# Minibinder swaps against a Robiginitomaculaceae HPt domain

The binder covers a mostly helical face of an HPt domain-containing protein from Robiginitomaculaceae, where aromatic and aliphatic side chains lie among polar and charged ones. All structures and outcomes here were computed, not measured.

Target: MNTQAIDFEHLNTYLGGEVSLIAEVFGLFKNQVEMWSKMMNADADDDSWASVMHSLKGSARAVGAARLAGLCAHGEELVGASNSPIRRAAHIDEIRFEIDRALIEIGRWEYRQTLASMRSGA

Starting binder: MEEKVEKVVKKLMDENPEMVKIKEKPGFDMEDILKRVVKIILKQGKDPEEPDIYEQIKGLISS

Here is the predicted structure of the unmutated complex.
Amino acid sequence: MNTQAIDFEHLNTYLGGEVSLIAEVFGLFKNQVEMWSKMMNADADDDSWASVMHSLKGSARAVGAARLAGLCAHGEELVGASNSPIRRAAHIDEIRFEIDRALIEIGRWEYRQTLASMRSGA
Amino acid sequence: MEEKVEKVVKKLMDENPEMVKIKEKPGFDMEDILKRVVKIILKQGKDPEEPDIYEQIKGLISS
């Protein structure tokens, strides 16, 4: 099981290892998760709840955040008879923790690219 | 090819109109990013319109 929040092999498959494109995709992800994190609401109607979970799942898959995508897929199921604000609230906490892990890995990757761009040191 | 890149990107944007709003944010050109991603997929010999691949590209413009 991959314990990293971001599957970098997945990114190489889609983005051809192009550093500038990967950086832009990570920028998109940060904007998307910031938006979706604010929209997560344990008391939302089922359609709104499921829509946010589905959208966040898509964002996670696009950057290879498999654990986050799995949490979001499970979140999509917390509707109808499975809807409980207590369950949804706990699920939001898990999702936010995993978003933070992904953002940390992205920040580490970005820092390494900044250092690489300074390779001449001059 | 460029024709296929433009076709797929137009389809993605037409099917996800909320991404037009993101395109207008400073610092991000969503159309350019999508063109670059689709071009890379085509260079890999893959079909960007295959359902699995198309859904992954849509994840970049999540709505």
């Amino acid at each position: 099981m991959n314990t990293q929040a971001i599957d970098f092999e997945h990114l190489n498959t889609y983005l051809g290892g192009e550093v500038s494109l990967i950086a832009e995709v990570f920028g998109l992800f940060k904007n998307q998760v910031e938006m979706w994190s604010k929209m997560m609401n344990a008391d939302a109607d089922d359609d709104s709840w499921a829509s946010v979970m589905h959208s966040l799942k898509g964002s996670a898959r696009a950057v290879g955040a498999a654990r986050l995508a799995g949490l979001c897929a499970h979140g999509e199921e917390l509707v109808g008879a499975s809807n409980s604000p207590i369950r949804r609230a706990a699920h939001i906490d898990e999702i936010r923790f995993e978003i933070d892990r992904a953002l940390i890995e992205i920040g580490r990757w970005e820092y390494r690219q900044t250092l690489a761009s300074m390779r001449s040191g001059a | 090819m460029e024709e296929k890149v433009e076709k797929v990107v137009k389809k993605l944007m037409d099917e996800n109109p909320e991404m037009v709003k993101i395109k207008e944010k400073p610092g991000f050109d969503m159309e350019d990013i999508l063109k670059r991603v689709v071009k890379i997929i085509l260079k890999q010999g893959k079909d960007p319109e295959e359902p699995d691949i198309y859904e992954q590209i849509k994840g970049l413009i999540s709505s």

The 63-residue starting binder had no reliable modelled placement on the target. Each trial was built on, and compared with, the current lead.

## Binder helices 3 and 4

Trial 1 made V37W + G59Q, in helices 3 and 4, where the unplaced start offered no contacts to go by. The modelled interaction got weaker. The variant was also unplaced, so contacts cannot explain why.

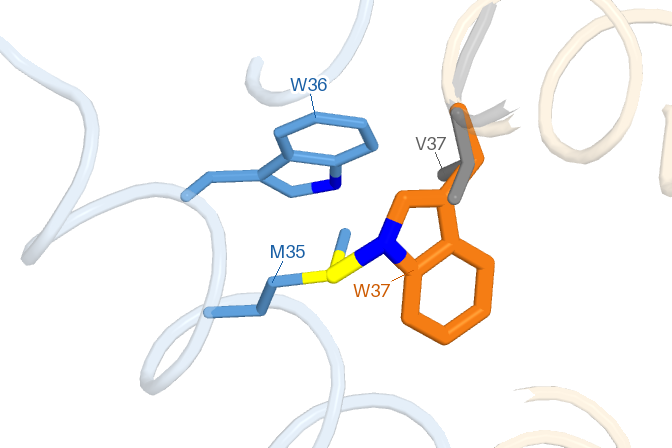
V37W near target Met35 and Trp36, with the old side chain gray, the new one orange and target residues blue. Throughout, dashed lines are the polar contacts of just the one model drawn; the text goes by what most predictions agree on, which may be fewer bonds.

Trial 2 tried I40N in helix 3, again without known contacts. It was predicted to be beneficial and became the current lead. Asn40 packed on target Leu15 and hydrogen-bonded to its backbone. An amide can pair with exposed backbone as isoleucine cannot, which probably helped fix the binder's position.

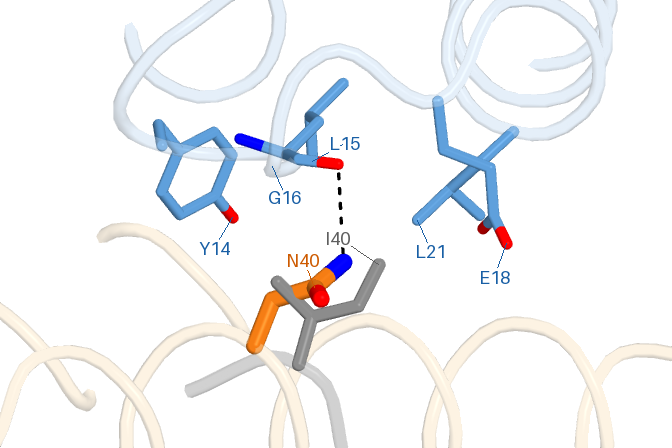
I40N near target Tyr14, Leu15, Gly16, Glu18 and Leu21.

Trial 3 made I61H + S62P at the binder's tail. Both old residues grazed target Gln32, and Ser62 also brushed target Trp36 and Ser55. The pair was predicted to be neutral and was not kept. His61 gained a backbone hydrogen bond to Gln32 while binder Gly59 lost one, perhaps an even trade. Pro62 only grazed Gln32.

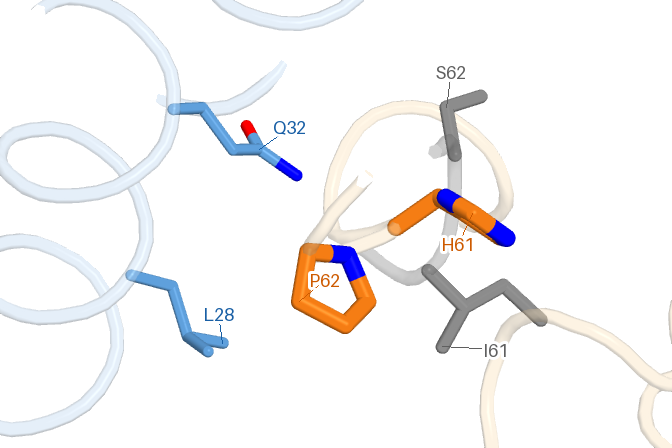
I61H + S62P near target Leu28 and Gln32.

Trial 4, N40H + G59N, replaced the residue bonded to target Leu15 and the glycine whose backbone bonded to target Gln32. The variant was far less likely to bind, by the model. It had no dependable pose. Histidine may fit the backbone site poorly, though either swap could be responsible.

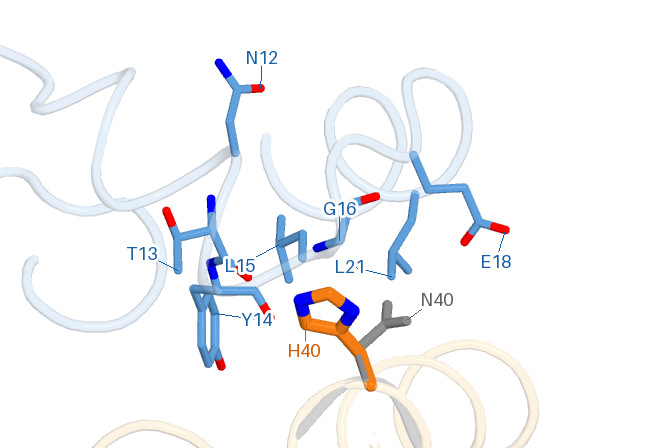
N40H near target Asn12 through Gly16, Glu18 and Leu21.

Trial 5 made I33V + I57A. Binder Ile33 lay against target Glu24 and Leu28, while Ile57 skimmed target Tyr14. The swaps were expected to hurt. The pose became uncertain, possibly because smaller side chains left gaps at the interface or within the binder.

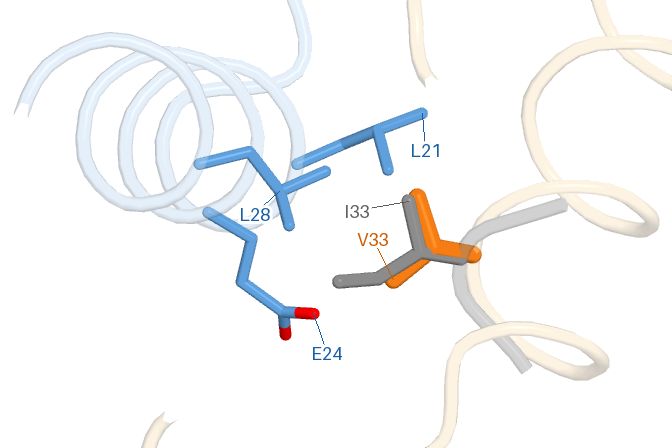
I33V near target Leu21, Glu24 and Leu28.

Trial 6 changed the same contact with target Glu24 and Leu28 through I33M alone. The modelled interaction weakened, and the binder could not be placed reliably. Methionine is also hydrophobic, so isoleucine's particular size and shape may have mattered.

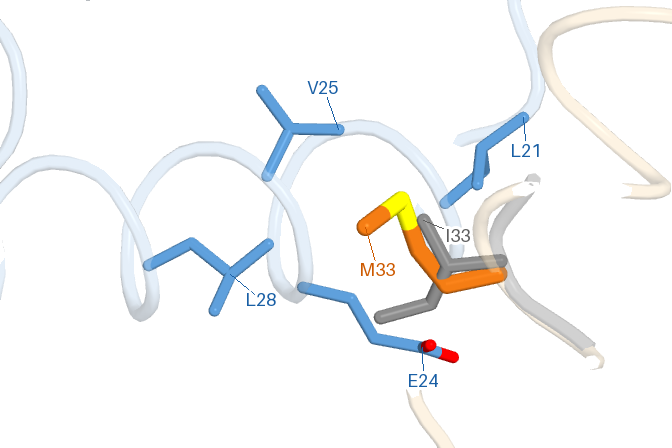
I33M near target Leu21, Glu24, Val25 and Leu28.

Trial 7 combined N40V + L60N. Binder Asn40 held target Leu15, while Leu60 rested on target Val25 and Ala62 and made a backbone hydrogen bond to target Gln32. The pair was predicted to be strongly deleterious. No trustworthy pose remained. Valine has no side-chain hydrogen-bonding group and asparagine offers little nonpolar surface, so both sites may have suffered.

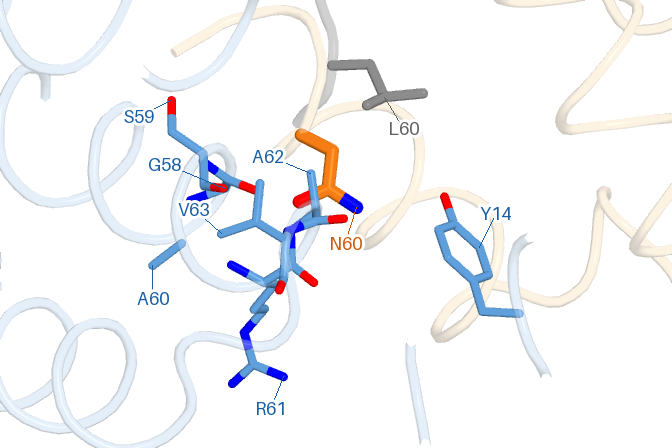
L60N near target Tyr14 and Gly58 through Val63.

## Binder helix 2 and the tail

Trial 8 introduced K23W in helix 2, where the lysine had no lasting target contact. The modelled interaction got much stronger, making this the current lead. Trp23 lay across target Leu28, Asn31, Gln32, Met35 and Trp36, its broad ring apparently suiting this partly hydrophobic patch. Binder Met19 and Ile22 reached target Trp36 and Met35 respectively, and binder Ser62 bonded to Gln32. Binder Ile33 lost its packing, and Gly59 its bond to Gln32.

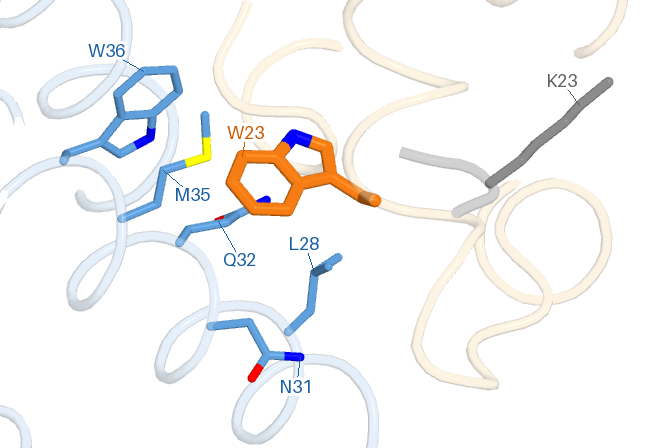
K23W near target Leu28, Asn31, Gln32, Met35 and Trp36.

Trial 9, S62G, removed a serine that hydrogen-bonded to target Gln32, Trp36 and Ser59, with a backbone bond to target Ser55. It was expected to hurt. Gly62 only grazed these residues, and binder Trp23 lost Trp36, although Ile33 regained its packing. The missing hydroxyl was the likely cost.

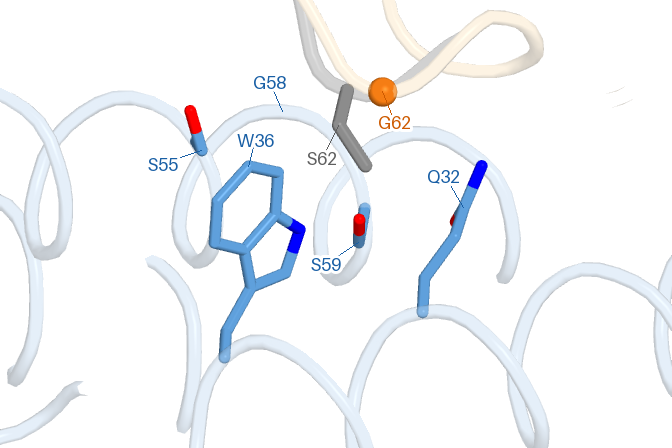
S62G near target Gln32, Trp36, Ser55, Gly58 and Ser59.

Trial 10 made W23T + R36H. Binder Trp23 covered the patch around target Met35. Binder Arg36, in helix 3, formed a salt bridge with target Glu24, bonded to Ser20 and leaned on Leu21. Binding became much less likely, by the model, with no reliable pose. Threonine lacks the ring's area and histidine lacks arginine's reach and steady charge, but their effects were not separated.

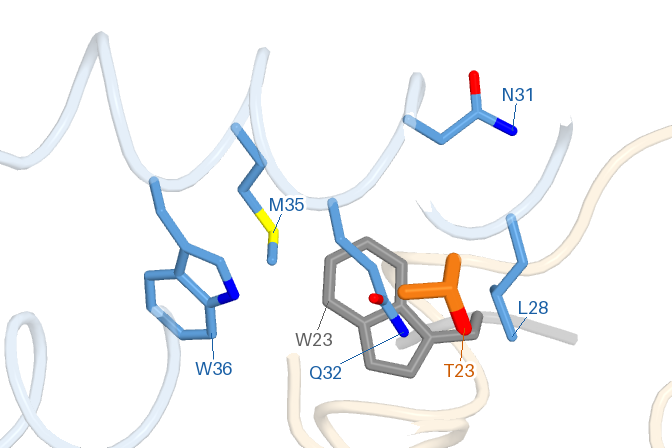
W23T near target Leu28, Asn31, Gln32, Met35 and Trp36.

## Binder helix 4 and nearby contacts

Trial 11 paired Q56V + L60H. Binder Gln56 lay on target Tyr14 and bonded to the backbone of target Arg61, while Leu60 sat on target Val25 and Ala62. The pair was expected to help and became the current lead. Val56 gave up that bond but packed on target His10 and Tyr14. His60 kept leucine's contacts, including the backbone bond to target Gln32, and binder Val37 left Tyr14. Nonpolar packing against the rings may explain the gain, though neither swap was tested alone.

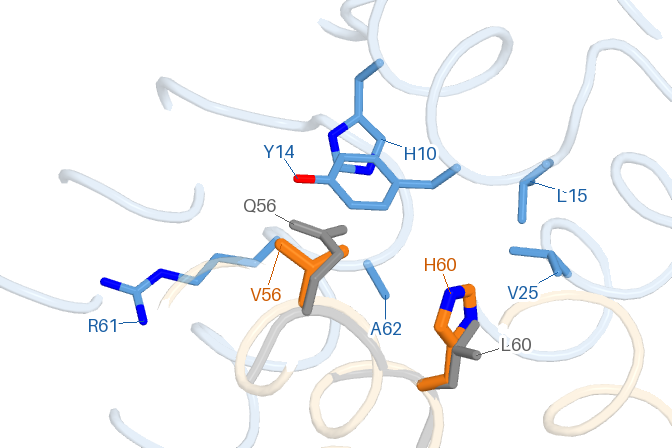
Q56V + L60H near target His10, Tyr14, Leu15, Val25, Arg61 and Ala62.

Trial 12 made Q44N + S62G. Binder Gln44, in helix 3, packed on target Thr13 and bonded to its backbone, and Ser62 still bonded to target Gln32, Trp36 and Ser59. The modelled interaction got weaker. The shorter Asn44 kept the bond but lost the packing, while binder Lys46 reached Thr13. Gly62 made only a backbone bond to target Ser55. Binder Trp23 lost Trp36, and binder Ser63 lost a backbone bond to target His54. Losses around the tail may have contributed.

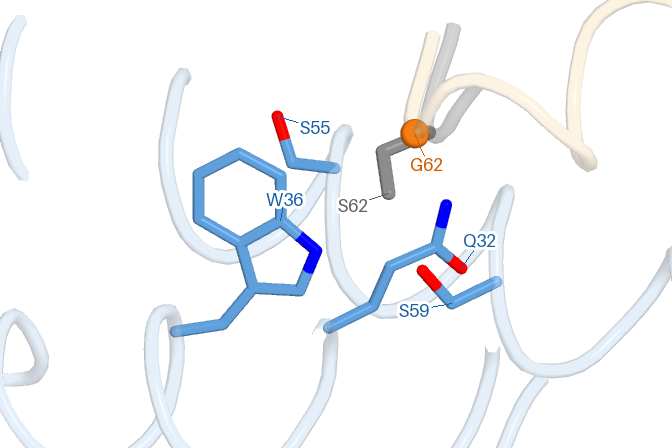
S62G near target Gln32, Trp36, Ser55 and Ser59.

Trial 13 applied S62G alone to the same serine and its hydrogen bonds. It was predicted to be deleterious. Again only a backbone bond to target Ser55 remained, suggesting that losing the hydroxyl could account for the previous result without Q44N.

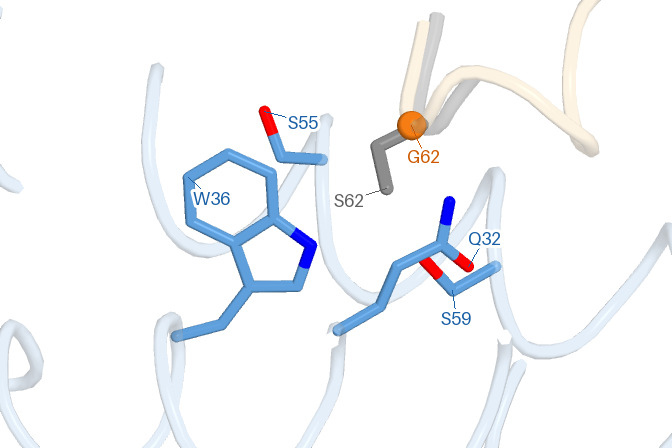
S62G beside target Gln32, Trp36, Ser55 and Ser59.

Trial 14 put a large ring at that hydrogen-bonding position with S62F. The swap was expected to hurt badly, and the binder's placement became unreliable. Phenylalanine cannot replace the hydroxyl's bonds and probably crowded the site as well.

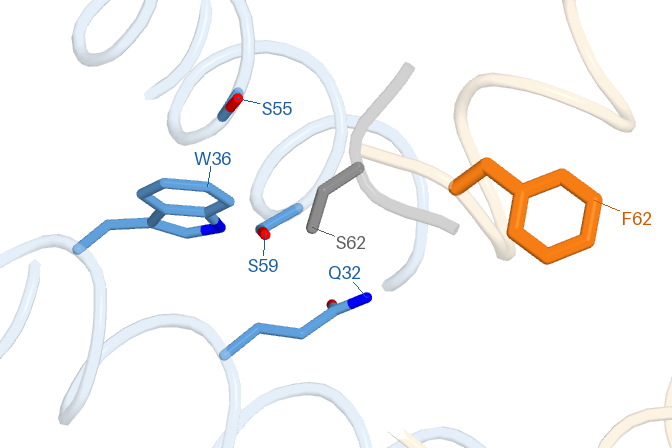
S62F near target Gln32, Trp36, Ser55 and Ser59.

## Binder helices 2 and 3 and their neighbours

Trial 15, W23M + N40I, replaced the ring on the target's Met35 patch and the asparagine against target Leu15. The modelled interaction got far weaker, leaving no dependable pose. This fit the earlier gains from tryptophan and asparagine, although each swap's share is unknown.

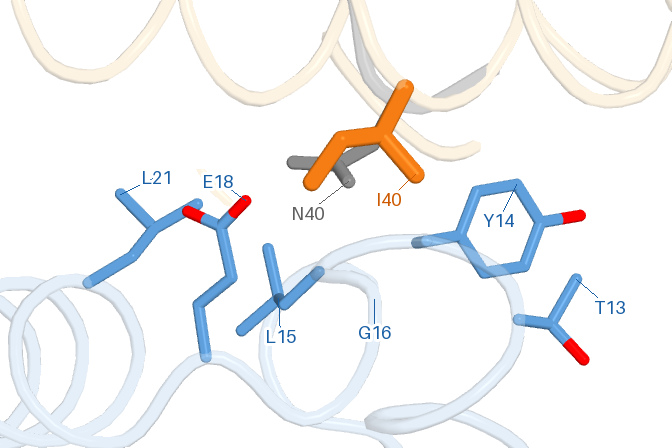
N40I near target Thr13 through Gly16, Glu18 and Leu21.

Trial 16 combined P26L + S62G. Binder Pro26, in helix 2, had no steady target contact, while Ser62 bonded to target Gln32, Trp36 and Ser59. The variant was more likely to bind, by the model, and became the current lead. Leu26 packed on target Asn31, which binder Trp23 released. Gly62 made just the backbone bond to target Ser55, and binder Ser63 lost its bond to target His54. Because S62G alone had been predicted to hurt this same parent, the gain probably came from leucine's longer reach or freer backbone.

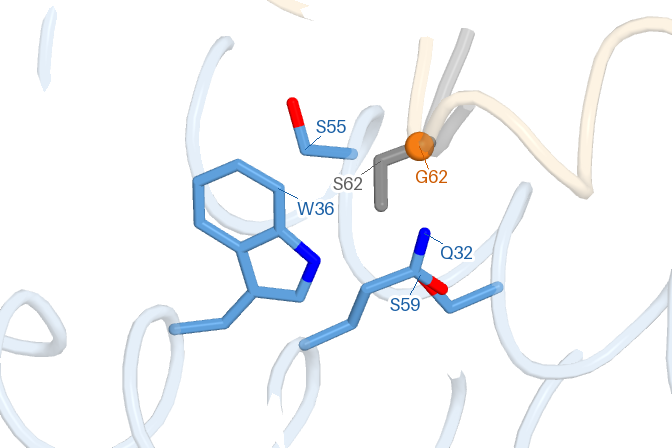
S62G with target Gln32, Trp36, Ser55 and Ser59.

Trial 17 made R36K + V56A. Binder Arg36 now formed salt bridges with target Glu18 and Glu24, besides contacting Ser20 and Leu21, and binder Val56 lay on target Tyr14. The pair was predicted to be severely deleterious. The pose became uncertain. Lysine keeps the charge but may not span both glutamates, and alanine offers Tyr14 less surface, so either could be the cause.

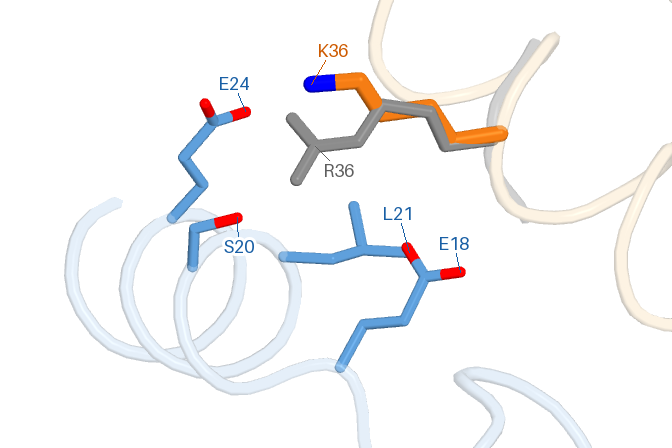
R36K near target Glu18, Ser20, Leu21 and Glu24.

Trial 18 shortened another residue lying on target Tyr14 with I41V. It was predicted to be neutral and was not carried forward. Val41 kept the contact, binder Ile57 joined it, and binder Lys46 reached target Thr13, perhaps offsetting the loss of binder Gln44's bond to the Thr13 backbone.

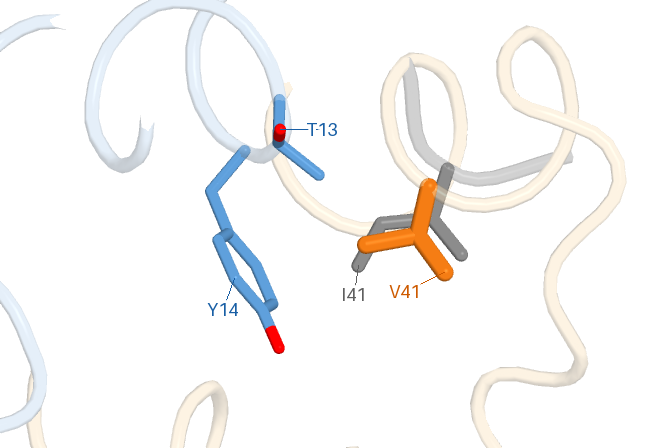
I41V near target Thr13 and Tyr14.

## What the target wants

The best design came from trial 16 and carried K23W + P26L + I40N + Q56V + L60H + S62G. It had a confidently modelled interface and was predicted to be far more likely to bind than the start.

Final binder: MEEKVEKVVKKLMDENPEMVKIWEKLGFDMEDILKRVVKNILKQGKDPEEPDIYEVIKGHIGS

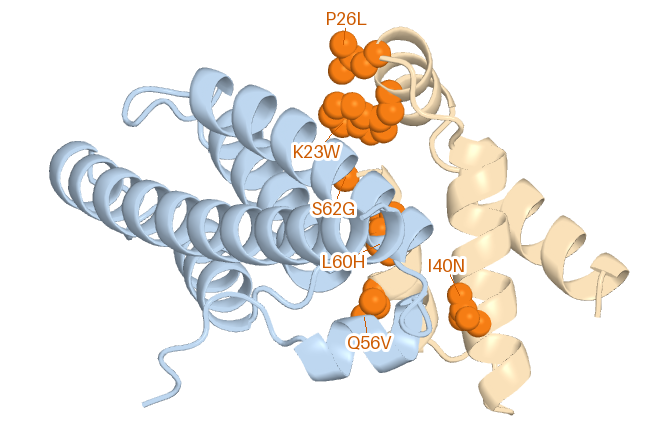
The final complex, with the target pale blue, the binder pale orange and side chains that differ from the start as orange spheres.

The predictions favor a broad aromatic at binder position 23, covering target Leu28, Gln32, Met35 and Trp36. Hydrophobic binder residues Met19, Ile22, Leu26, Phe28 and Met30 extend that coverage, with leucine at 26 reaching target Asn31.

In helix 3, they favor a small amide at 40 for the backbone of target Leu15 and, less certainly, arginine at 36 for target Glu18 and Glu24. Binder Gln44 meets target Thr13. Target Tyr14 suits branched nonpolar residues: isoleucine or valine at binder 41, and valine at 56. Leucine or histidine at binder 60 can cover target Val25 and Ala62.

At binder 62, the predictions favor serine's small hydroxyl, even though the final design carried glycine. They argue against bulk there and, mostly from paired swaps, against shrinking 23 or replacing Asn40 with a hydrophobic residue or histidine. Binder Asp32 remained close to the like charge of target Glu24, a possible liability that no trial tested.